# Side-chain replacements in a nanobody designed against a bacterial acetyl/propionyl-CoA carboxylase

The starting design was a 113-residue nanobody (VHH) modelled against the alpha subunit of a bacterial acetyl/propionyl-CoA carboxylase, possibly a single domain of it. All structures and binding effects described here were computed, and none was measured experimentally.

Target sequence: MEKEGNKMIGSVLSPMPGIITEIFVQVGDKVNTEDELMILEAMKMENPIVAPVPGTVLEIKVAVQEHVQSDQVLVVIK

Starting design: QVQLQESGGGLVQPGGSLRLSCAASGTIFFFHYMGWYRQAPGKERELVASIENPIFPLYAESVEGRFTISRDNVKNTLYLQMNSLKPEDTAMYYCRDDGGGSWGQGTQVTVSS

Predicted structure:
């Protein structure tokens, strides 16, 4: 993805502590805005983590059943 | 209008770390898009890191994985944590309010053995 003529890489962060219960994407997948990437279970609720922009999944930094913290990097999108 | 003041630059060895700070004052800080830019001698100023969506920071490919942008809305301060520094990171670093177009005065980062 590009901003101001430069190629940029984005990090999708966890908005809160929780557990990753499902991952719907793999490295190399092309995603669009609002595509579901994974499910974060937090505060007894399932919270979908969605792609904020179109791009390609460059890296998935978490696994199913992993405990995550607020602001932890979940997915890197290019 | 936002007034911006960078600090935290300096001389470090390759592989070292620095944390840049950008103190913001003036208008309401937490509604503005913020970014870090850098300019090396003889080169154009380039975007290094941007935080528009607080849970989706953006980074230039050359710094991804090494630099982390963050903000503290209580202190009205933008940060750039710079790890694993390389000589190629040598530049004047500027913070910018992308929403209002304001620039800071810059802080020099020099990475040299």
């Amino acid at each position: 993805m590009e901003k101001e003529g430069n190629k940029m890489i984005g990090s999708v962060l966890s908005p809160m502590p929780g557990i990753i219960t499902e991952i719907f994407v793999q490295v190399g997948d092309k995603v669009n805005t609002e595509d579901e990437l994974m499910i974060l279970e937090a505060m007894k609720m399932e919270n979908p983590i969605v792609a904020p922009v179109p791009g390609t999944v460059l890296e998935i930094k978490v696994a199913v059943q992993e405990h995550v913290q607020s602001d932890q990097v979940l997915v890197v999108i290019k | 209008q936002v007034q911006l003041q960078e600090s935290g630059g300096g001389l470090v060895q390759p592989g070292g770390s620095l944390r840049l700070s950008c103190a913001a004052s003036g208008t309401i800080f937490f509604f503005h898009y913020m970014g870090w830019y850098r300019q090396a001698p003889g080169k154009e100023r380039e975007l290094v890191a941007s935080i528009e969506n607080p849970i989706f920071p953006l980074y230039a490919e050359s710094v991804e994985g090494r630099f982390t942008i963050s903000r503290d809305n209580v202190k009205n301060t933008l940060y750039l944590q710079m790890n694993s520094l390389k000589p190629e990171d040598t530049a004047m670093y500027y913070c910018r309010d992308d929403g209002g177009g304001s620039w800071g005065q810059g802080t020099q980062v020099t990475v040299s053995s």

Numbering is sequential along each chain rather than by antibody convention, and residues belong to the binder unless labelled as the target's.

CDR2 lay along a target strand, with I55, P57 and Y59 forming main-chain hydrogen bonds to target L13, S11 and I9, respectively. Between them, F56 and L58 made nonpolar contacts. Y37, L47, S50 and R96 gathered around target K3 and E4, while E61 formed a salt bridge with target K78. This design was the first baseline, the best so far against which each trial was compared.

## Trial 1

The replacements were Y to W at position 59, whose backbone bonded to target I9, and D to W at position 98, near the like-charged target E4. The variant was a much poorer predicted binder and could not be placed reliably. Either bulky indole may have been difficult to accommodate.

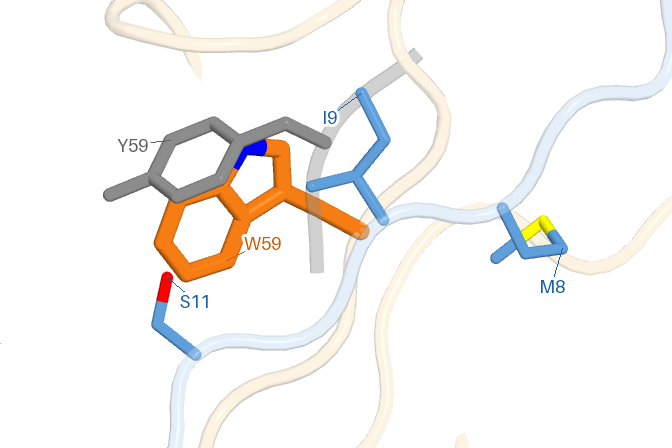
Y to W at position 59 near target M8, I9 and S11, with the old side chain gray, the new one orange and target residues blue. Dashes in these pictures mark polar contacts in a single prediction; only those that persist from model to model count as bonds in the text.

## Trial 2

S50, hydrogen-bonded to target K3, and L58, resting against target M1 and M8, were changed: S to E at position 50 and L to F at position 58. A far weaker binder was expected, and its binding mode was uncertain. Glutamate could in principle pair with the target lysine, but no benefit was evident alongside the larger aromatic.

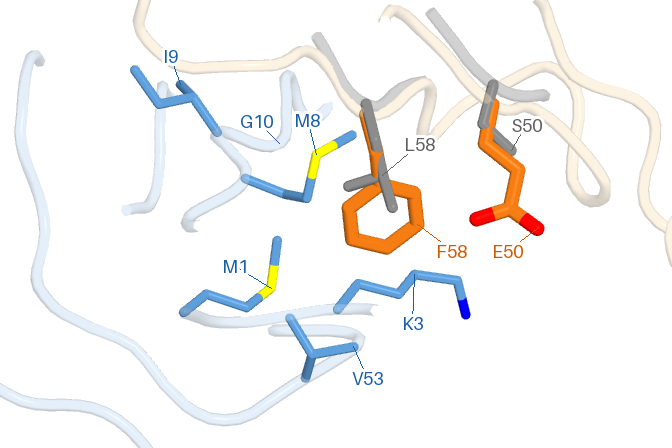
S to E at position 50 and L to F at position 58, with target M1, K3 and M8.

## Trial 3

This trial combined S to A at position 50, F to D at position 56, L to Y at position 58 and R to P at position 96. The old residues had contacted target K3, a patch including V12, P52 and V53, the M1 and M8 pair, and E4, respectively. The result was a much poorer predicted binder with no dependable placement. Putting a charge on a nonpolar patch and removing the R96 salt bridge were both plausible costs.

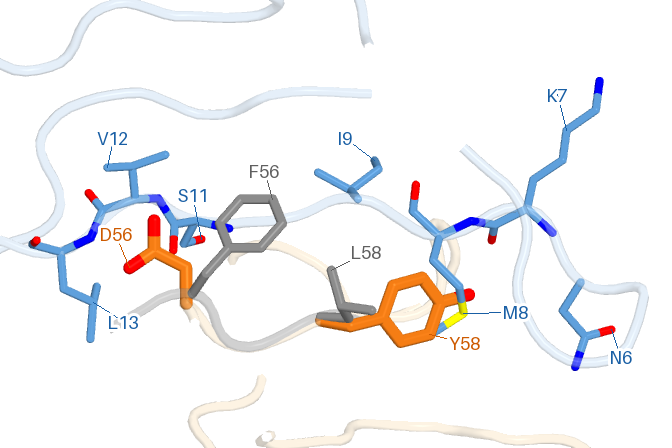
F to D at position 56 and L to Y at position 58, overlaid on the earlier design's pose near target M8, S11 and V12.

## Trial 4

N to I at position 53, which grazed target P52, accompanied Y to I at position 59, the backbone partner of target I9. This design was expected to be a weaker binder. I53 made no lasting contact, and I59 kept the backbone bond. E52 gained a salt bridge to target K3 and E61 a backbone bond to target K7, but these apparently failed to offset losing the S50 hydrogen bond and P57 packing on target S11.

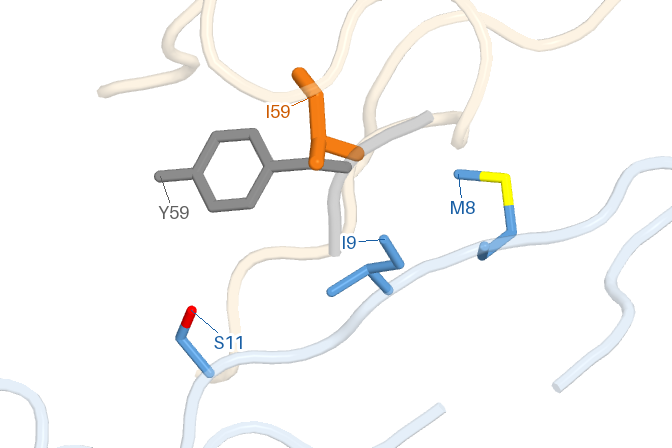
Y to I at position 59, with target M8, I9 and S11.

## Trial 5

The replacements were S to N at position 50, which bonded to target K3, and P to Q at position 57, which lay against target S11 and L13. The variant was a better predicted binder and became the baseline.

N50 only brushed target K3, which now paired with E52. Q57 kept the backbone bond to target S11 and the L13 contact. I55 gained packing against target L13 and E61 a backbone bond to target K7, while target E4 lost its R96 salt bridge and Y37 packing. Removing proline's rigid ring may have let the loop settle better, although neither replacement was tested alone.

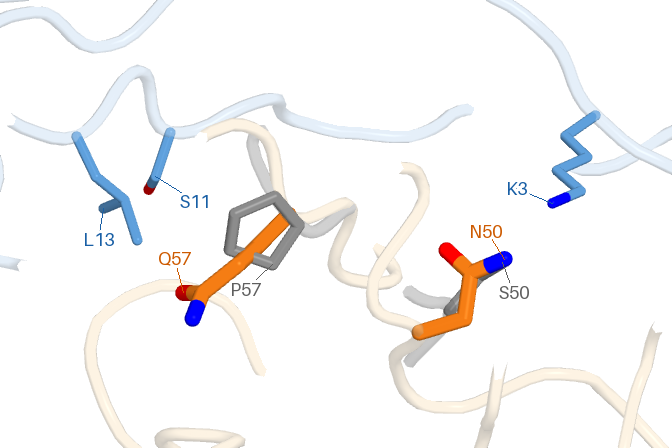
S to N at position 50 and P to Q at position 57, with target K3, S11 and L13.

## Trial 6

E to S at position 52 altered the salt-bridge partner of target K3, and Y to F at position 59 altered the backbone partner of target I9. The pair gave a poorer predicted binder. F59 kept its bond, but S52 made no stable contact and F56 lost target M1. The missing charge pair probably contributed.

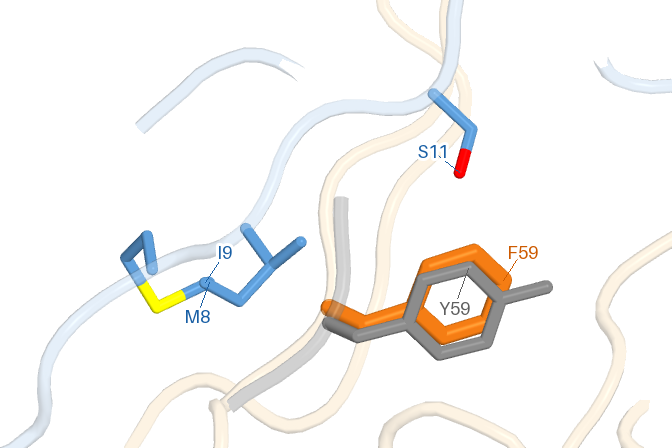
Y to F at position 59, with target M8, I9 and S11.

## Trial 7

CDR2 received E to I at position 52, P to S at position 54, I to L at position 55 and Q to L at position 57. E52 had paired with target K3, P54 had skimmed target L13 and D71, and I55 and Q57 had both pressed against target L13. The design was expected to be a much weaker binder. The backbone bonds survived, but the salt bridge, position 55's packing on target L13 and the F56 contact with target M1 disappeared. Losing P54 may also have loosened the loop.

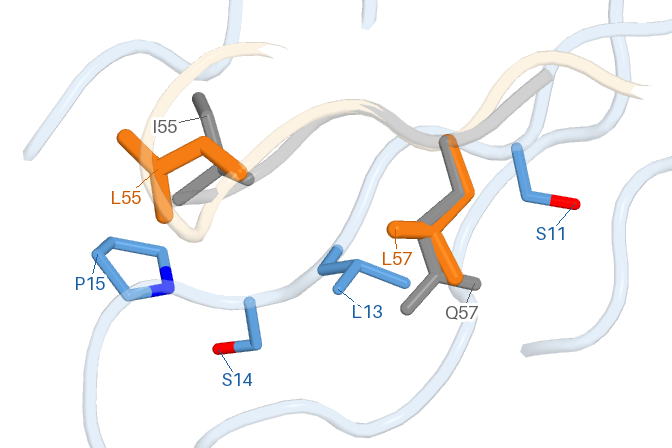
I to L at position 55 and Q to L at position 57, with target S11, L13 and P15.

## Trial 8

F56 covered target M1, G10, S11, V12, P52 and V53, and L58 touched target M1 and M8. The replacements were F to L at position 56 and L to Y at position 58. A far poorer predicted binder resulted. L56 retained only target G10, P52 and V53, while Y58 added target G10. Leucine probably could not cover the patch as the broad phenyl ring had.

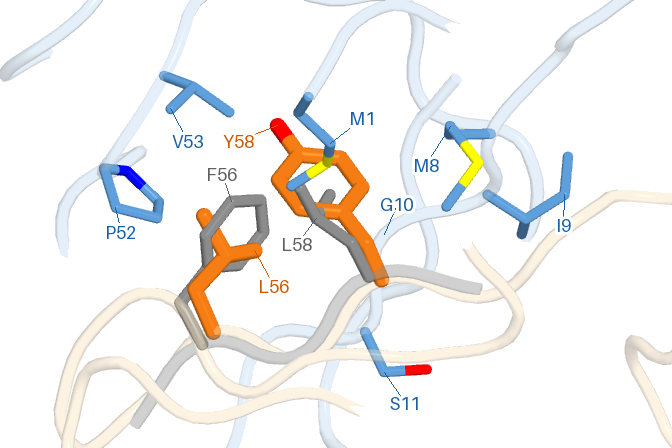
F to L at position 56 and L to Y at position 58, with target M8, G10, P52 and V53.

## Trial 9

H to Q at position 32, away from the interface, was paired with E to G at position 52, the partner of target K3. This was a much poorer predicted binder. Neither new residue engaged the target, and L47 lost target K3, although A60 reached target M8. Glycine removed the salt bridge and may have made CDR2 too flexible.

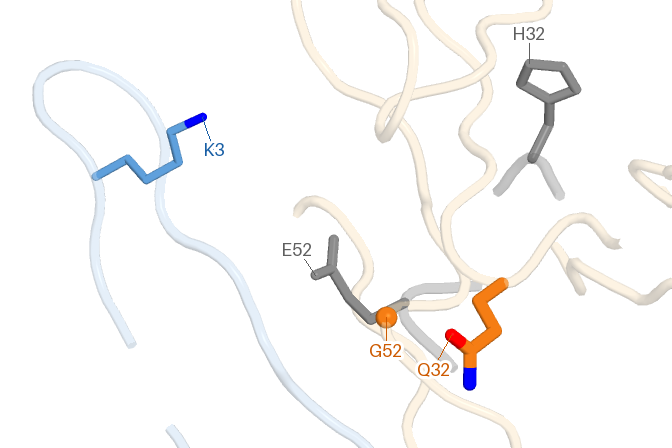
H to Q at position 32 and E to G at position 52, with target K3.

## Trial 10

The replacements were N to Y at position 50, at the edge of target K3, and I to Y at position 55, against target L13 and P15. The variant was expected to bind about as well as the baseline and was not kept. Y55 preserved its predecessor's contacts, Y50 and L58 leaned on target K3, and Y37 packed against target E4. This added packing may have balanced the loss of the E52 salt bridge and E61 backbone bond.

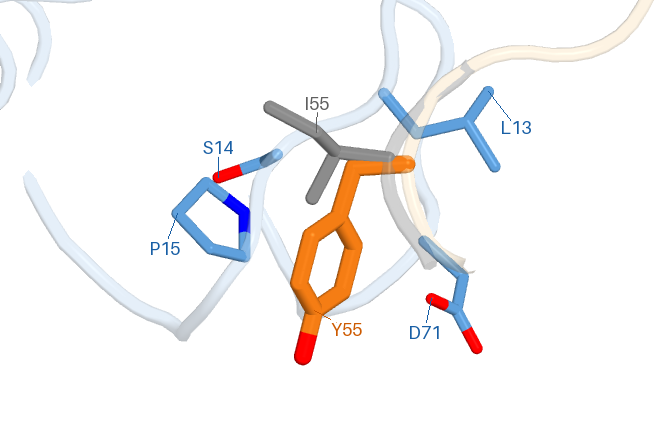
I to Y at position 55, with target L13, P15 and D71.

## Trial 11

I to T at position 55 and Y to S at position 59 changed the backbone partners of target L13 and I9. Expected to be a stronger binder, this design became the baseline. Both backbone bonds persisted, and T55 touched target P15 but no longer packed against L13. Small polar side chains may suit positions that bind mainly through the backbone, but the contacts did not explain the gain.

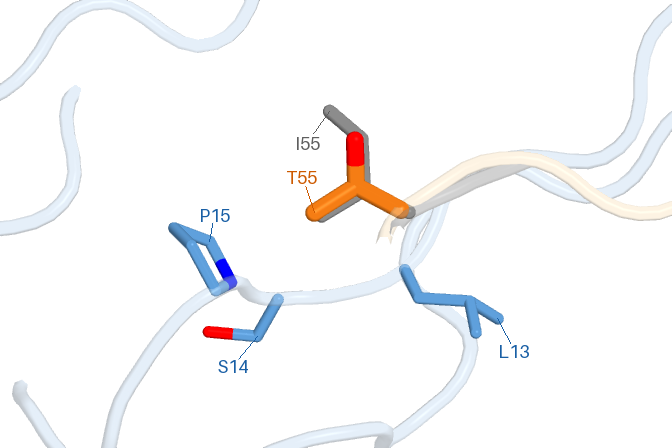
I to T at position 55, with target L13, S14 and P15.

## Trial 12

Q to L at position 57, beside target S11 and L13, came with G to T at position 100, which had no stable contact. The variant was an essentially equivalent predicted binder, so the baseline stayed. L57 kept the same contacts, and T100 made none. Y37 packed against target E4, T55 against target L13, and L47 formed a backbone hydrogen bond to target N6, all without evident benefit.

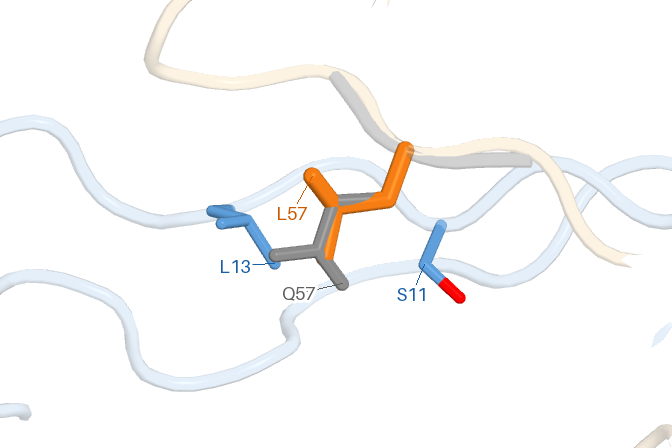
Q to L at position 57, with target S11 and L13.

## Trial 13

The replacements were P to K at position 54, lightly touching target L13 and D71, and L to V at position 58, against target M1 and M8. The design was expected to be a far weaker binder. K54 made only glancing contacts, and V58 lost target M1, though A60 gained target M8. Shorter reach at position 58 or a less rigid loop could have been responsible.

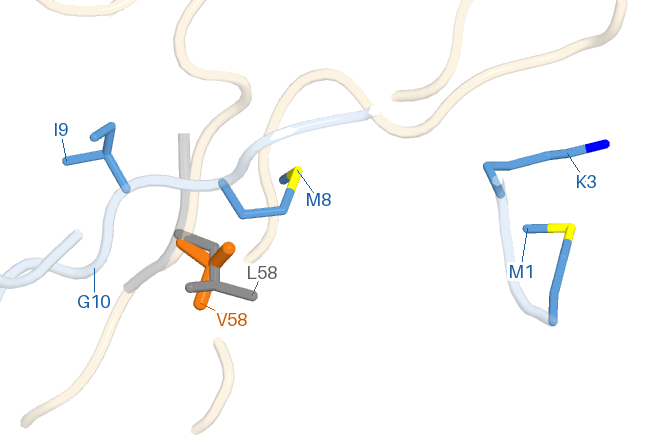
L to V at position 58, with target M1, M8 and G10.

## Trial 14

This trial combined T to S at position 55, F to Y at position 56, Q to I at position 57 and S to N at position 59. F56 had covered the patch around target V12, and the others had bonded to the target strand. The outcome was a much poorer predicted binder. Contacts changed little: S55 touched target L13 instead of P15, and L58 lost target M1. The Y56 hydroxyl may have suited the nonpolar patch badly, but the cause remained unclear.

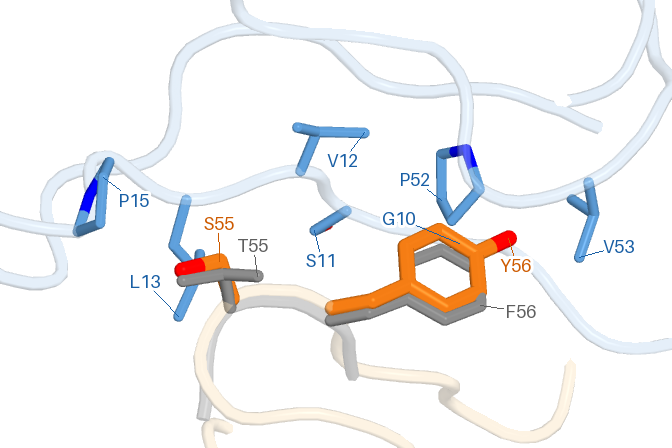
T to S at position 55 and F to Y at position 56, with target V12, L13, P15 and V53.

## Trial 15

Y to K at position 33, M to V at position 34 and G to T at position 100 changed residues without stable target contacts. They accompanied Q to L at position 57, beside target S11 and L13. The variant was a better predicted binder, and all four replacements entered the baseline.

The contacts gained in trial 12 reappeared, and K33 approached the like-charged target K3. Since trial 12 differed only in lacking the CDR1 replacements, one or both of those evidently made the difference. The contacts did not explain how, as V34 touched no target residue and K33 should repel its neighbor.

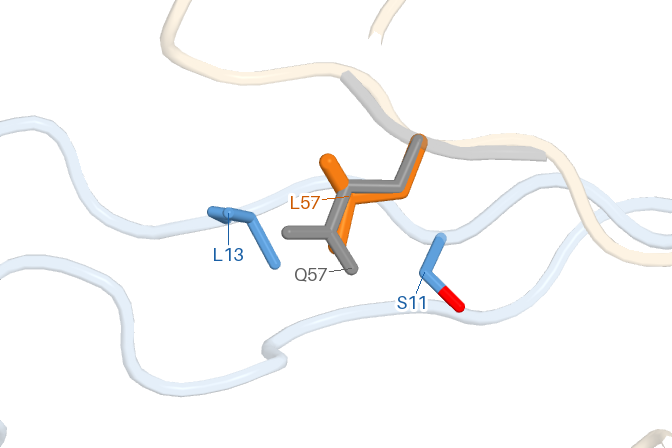
Q to L at position 57, with target S11 and L13.

## Trial 16

F to L at position 56 and L to Y at position 58 were applied to the new baseline, where the old residues covered the target V12 patch and M8. A much weaker binder was expected, and no trustworthy arrangement emerged. As in trial 8, exchanging the aromatic and aliphatic side chains probably spoiled the fit.

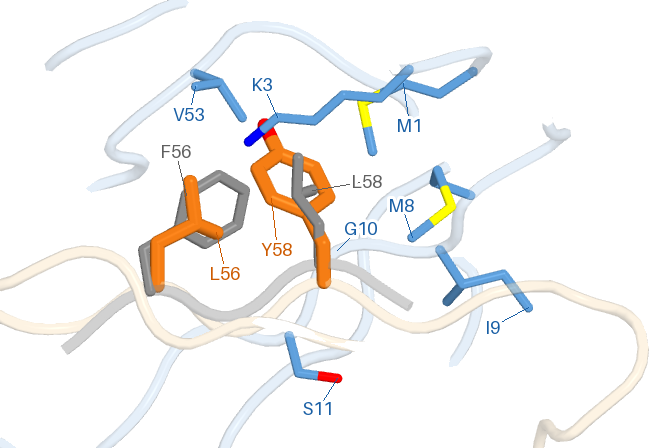
F to L at position 56 and L to Y at position 58, with target M8, G10 and V53.

## Trial 17

P to K at position 54, on the fringe of target L13 and D71, joined L to S at position 57, which lay against target L13. The design was a far poorer predicted binder. K54 remained peripheral, and S57 kept its backbone bond, but neither S57 nor T55 packed against target L13. L47 also lost its bond to target N6. Uncovering the target leucine was a likely cost.

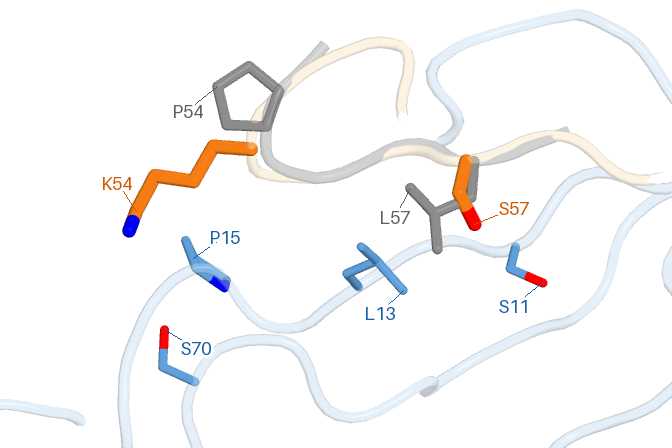
P to K at position 54 and L to S at position 57, with target S11, L13 and P15.

## Trial 18

The replacements were L to V at position 57 and L to S at position 58, which touched target L13 and M8, respectively. This variant was expected to be a much weaker binder. V57 kept only its backbone bond, S58 scarcely reached the target, and Y37 lost target E4. Both new side chains were probably too short to maintain the nonpolar contacts.

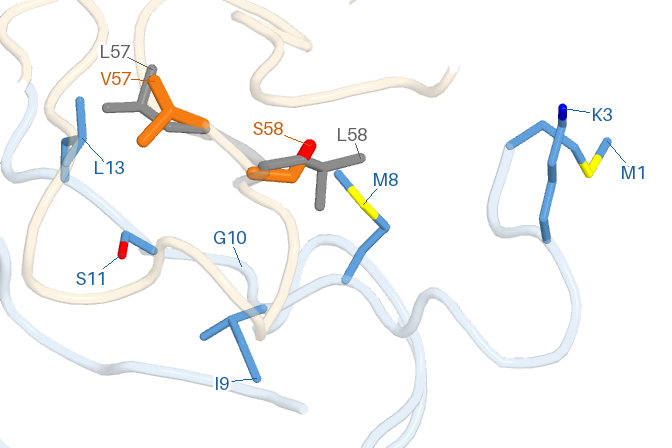
L to V at position 57 and L to S at position 58, with target M8, S11 and L13.

## Trial 19

E to S at position 52 and F to L at position 56 changed the partners of target K3 and the target V12 patch. They produced a much poorer predicted binder. S52 made no lasting contact, L56 retained only target P52, and Y37 again lost target E4. Weakening the charge pair and the nonpolar anchor together probably explained the decline.

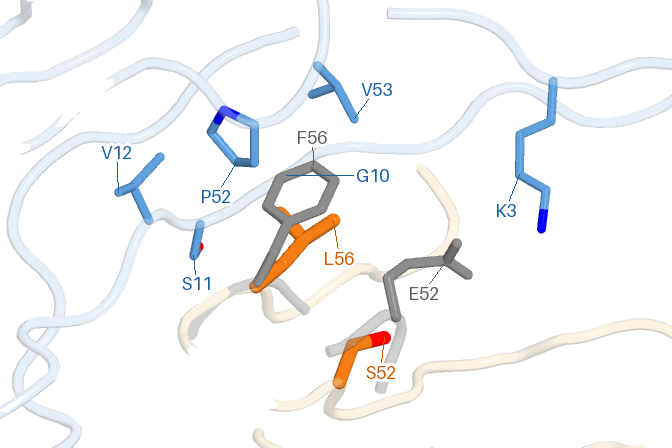
E to S at position 52 and F to L at position 56, with target K3, V12, P52 and V53.

## The best design and what the predictions favored

The design from trial 15 was the best overall and a far better predicted binder than the start, with a confidently modelled interface. It carried K33, V34, N50, T55, L57, S59 and T100.

Final design: QVQLQESGGGLVQPGGSLRLSCAASGTIFFFHKVGWYRQAPGKERELVANIENPTFLLSAESVEGRFTISRDNVKNTLYLQMNSLKPEDTAMYYCRDDGTGSWGQGTQVTVSS

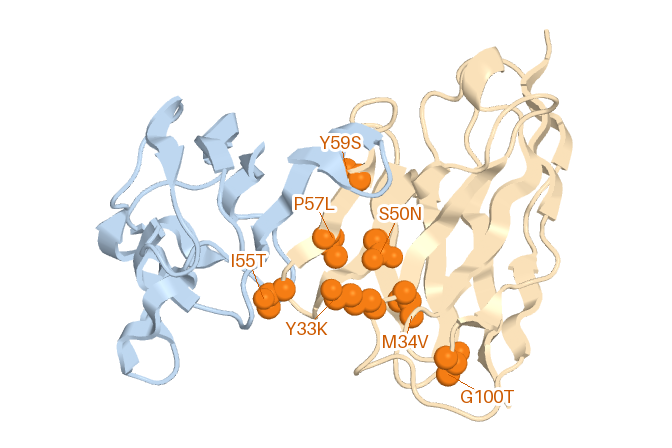
The whole final complex, with the target pale blue, the binder pale orange and side chains differing from the start as orange spheres.

The predictions favored a CDR2 paired with the target strand through the backbones of positions 55, 57 and 59. Small polar residues served at 55 and 59, while position 57 did best with a side chain long enough to lie against target L13, such as leucine or glutamine. Phenylalanine at 56 covered the patch from target G10 to V12 together with target P52 and V53, and leucine at 58 met target M8. Around this core, E52 paired with target K3, E61 with target K78, and Y37 and L47 held target E4 and M8.

The predictions disfavored every variant that replaced E52, P54, F56 or L58, and those with valine or serine at 57. Because replacements always came in combination, these preferences remained inferences. Backbone bonds persisted in many poorer predicted binders, so the target appeared to need well-fitted nonpolar side chains alongside the strand pairing.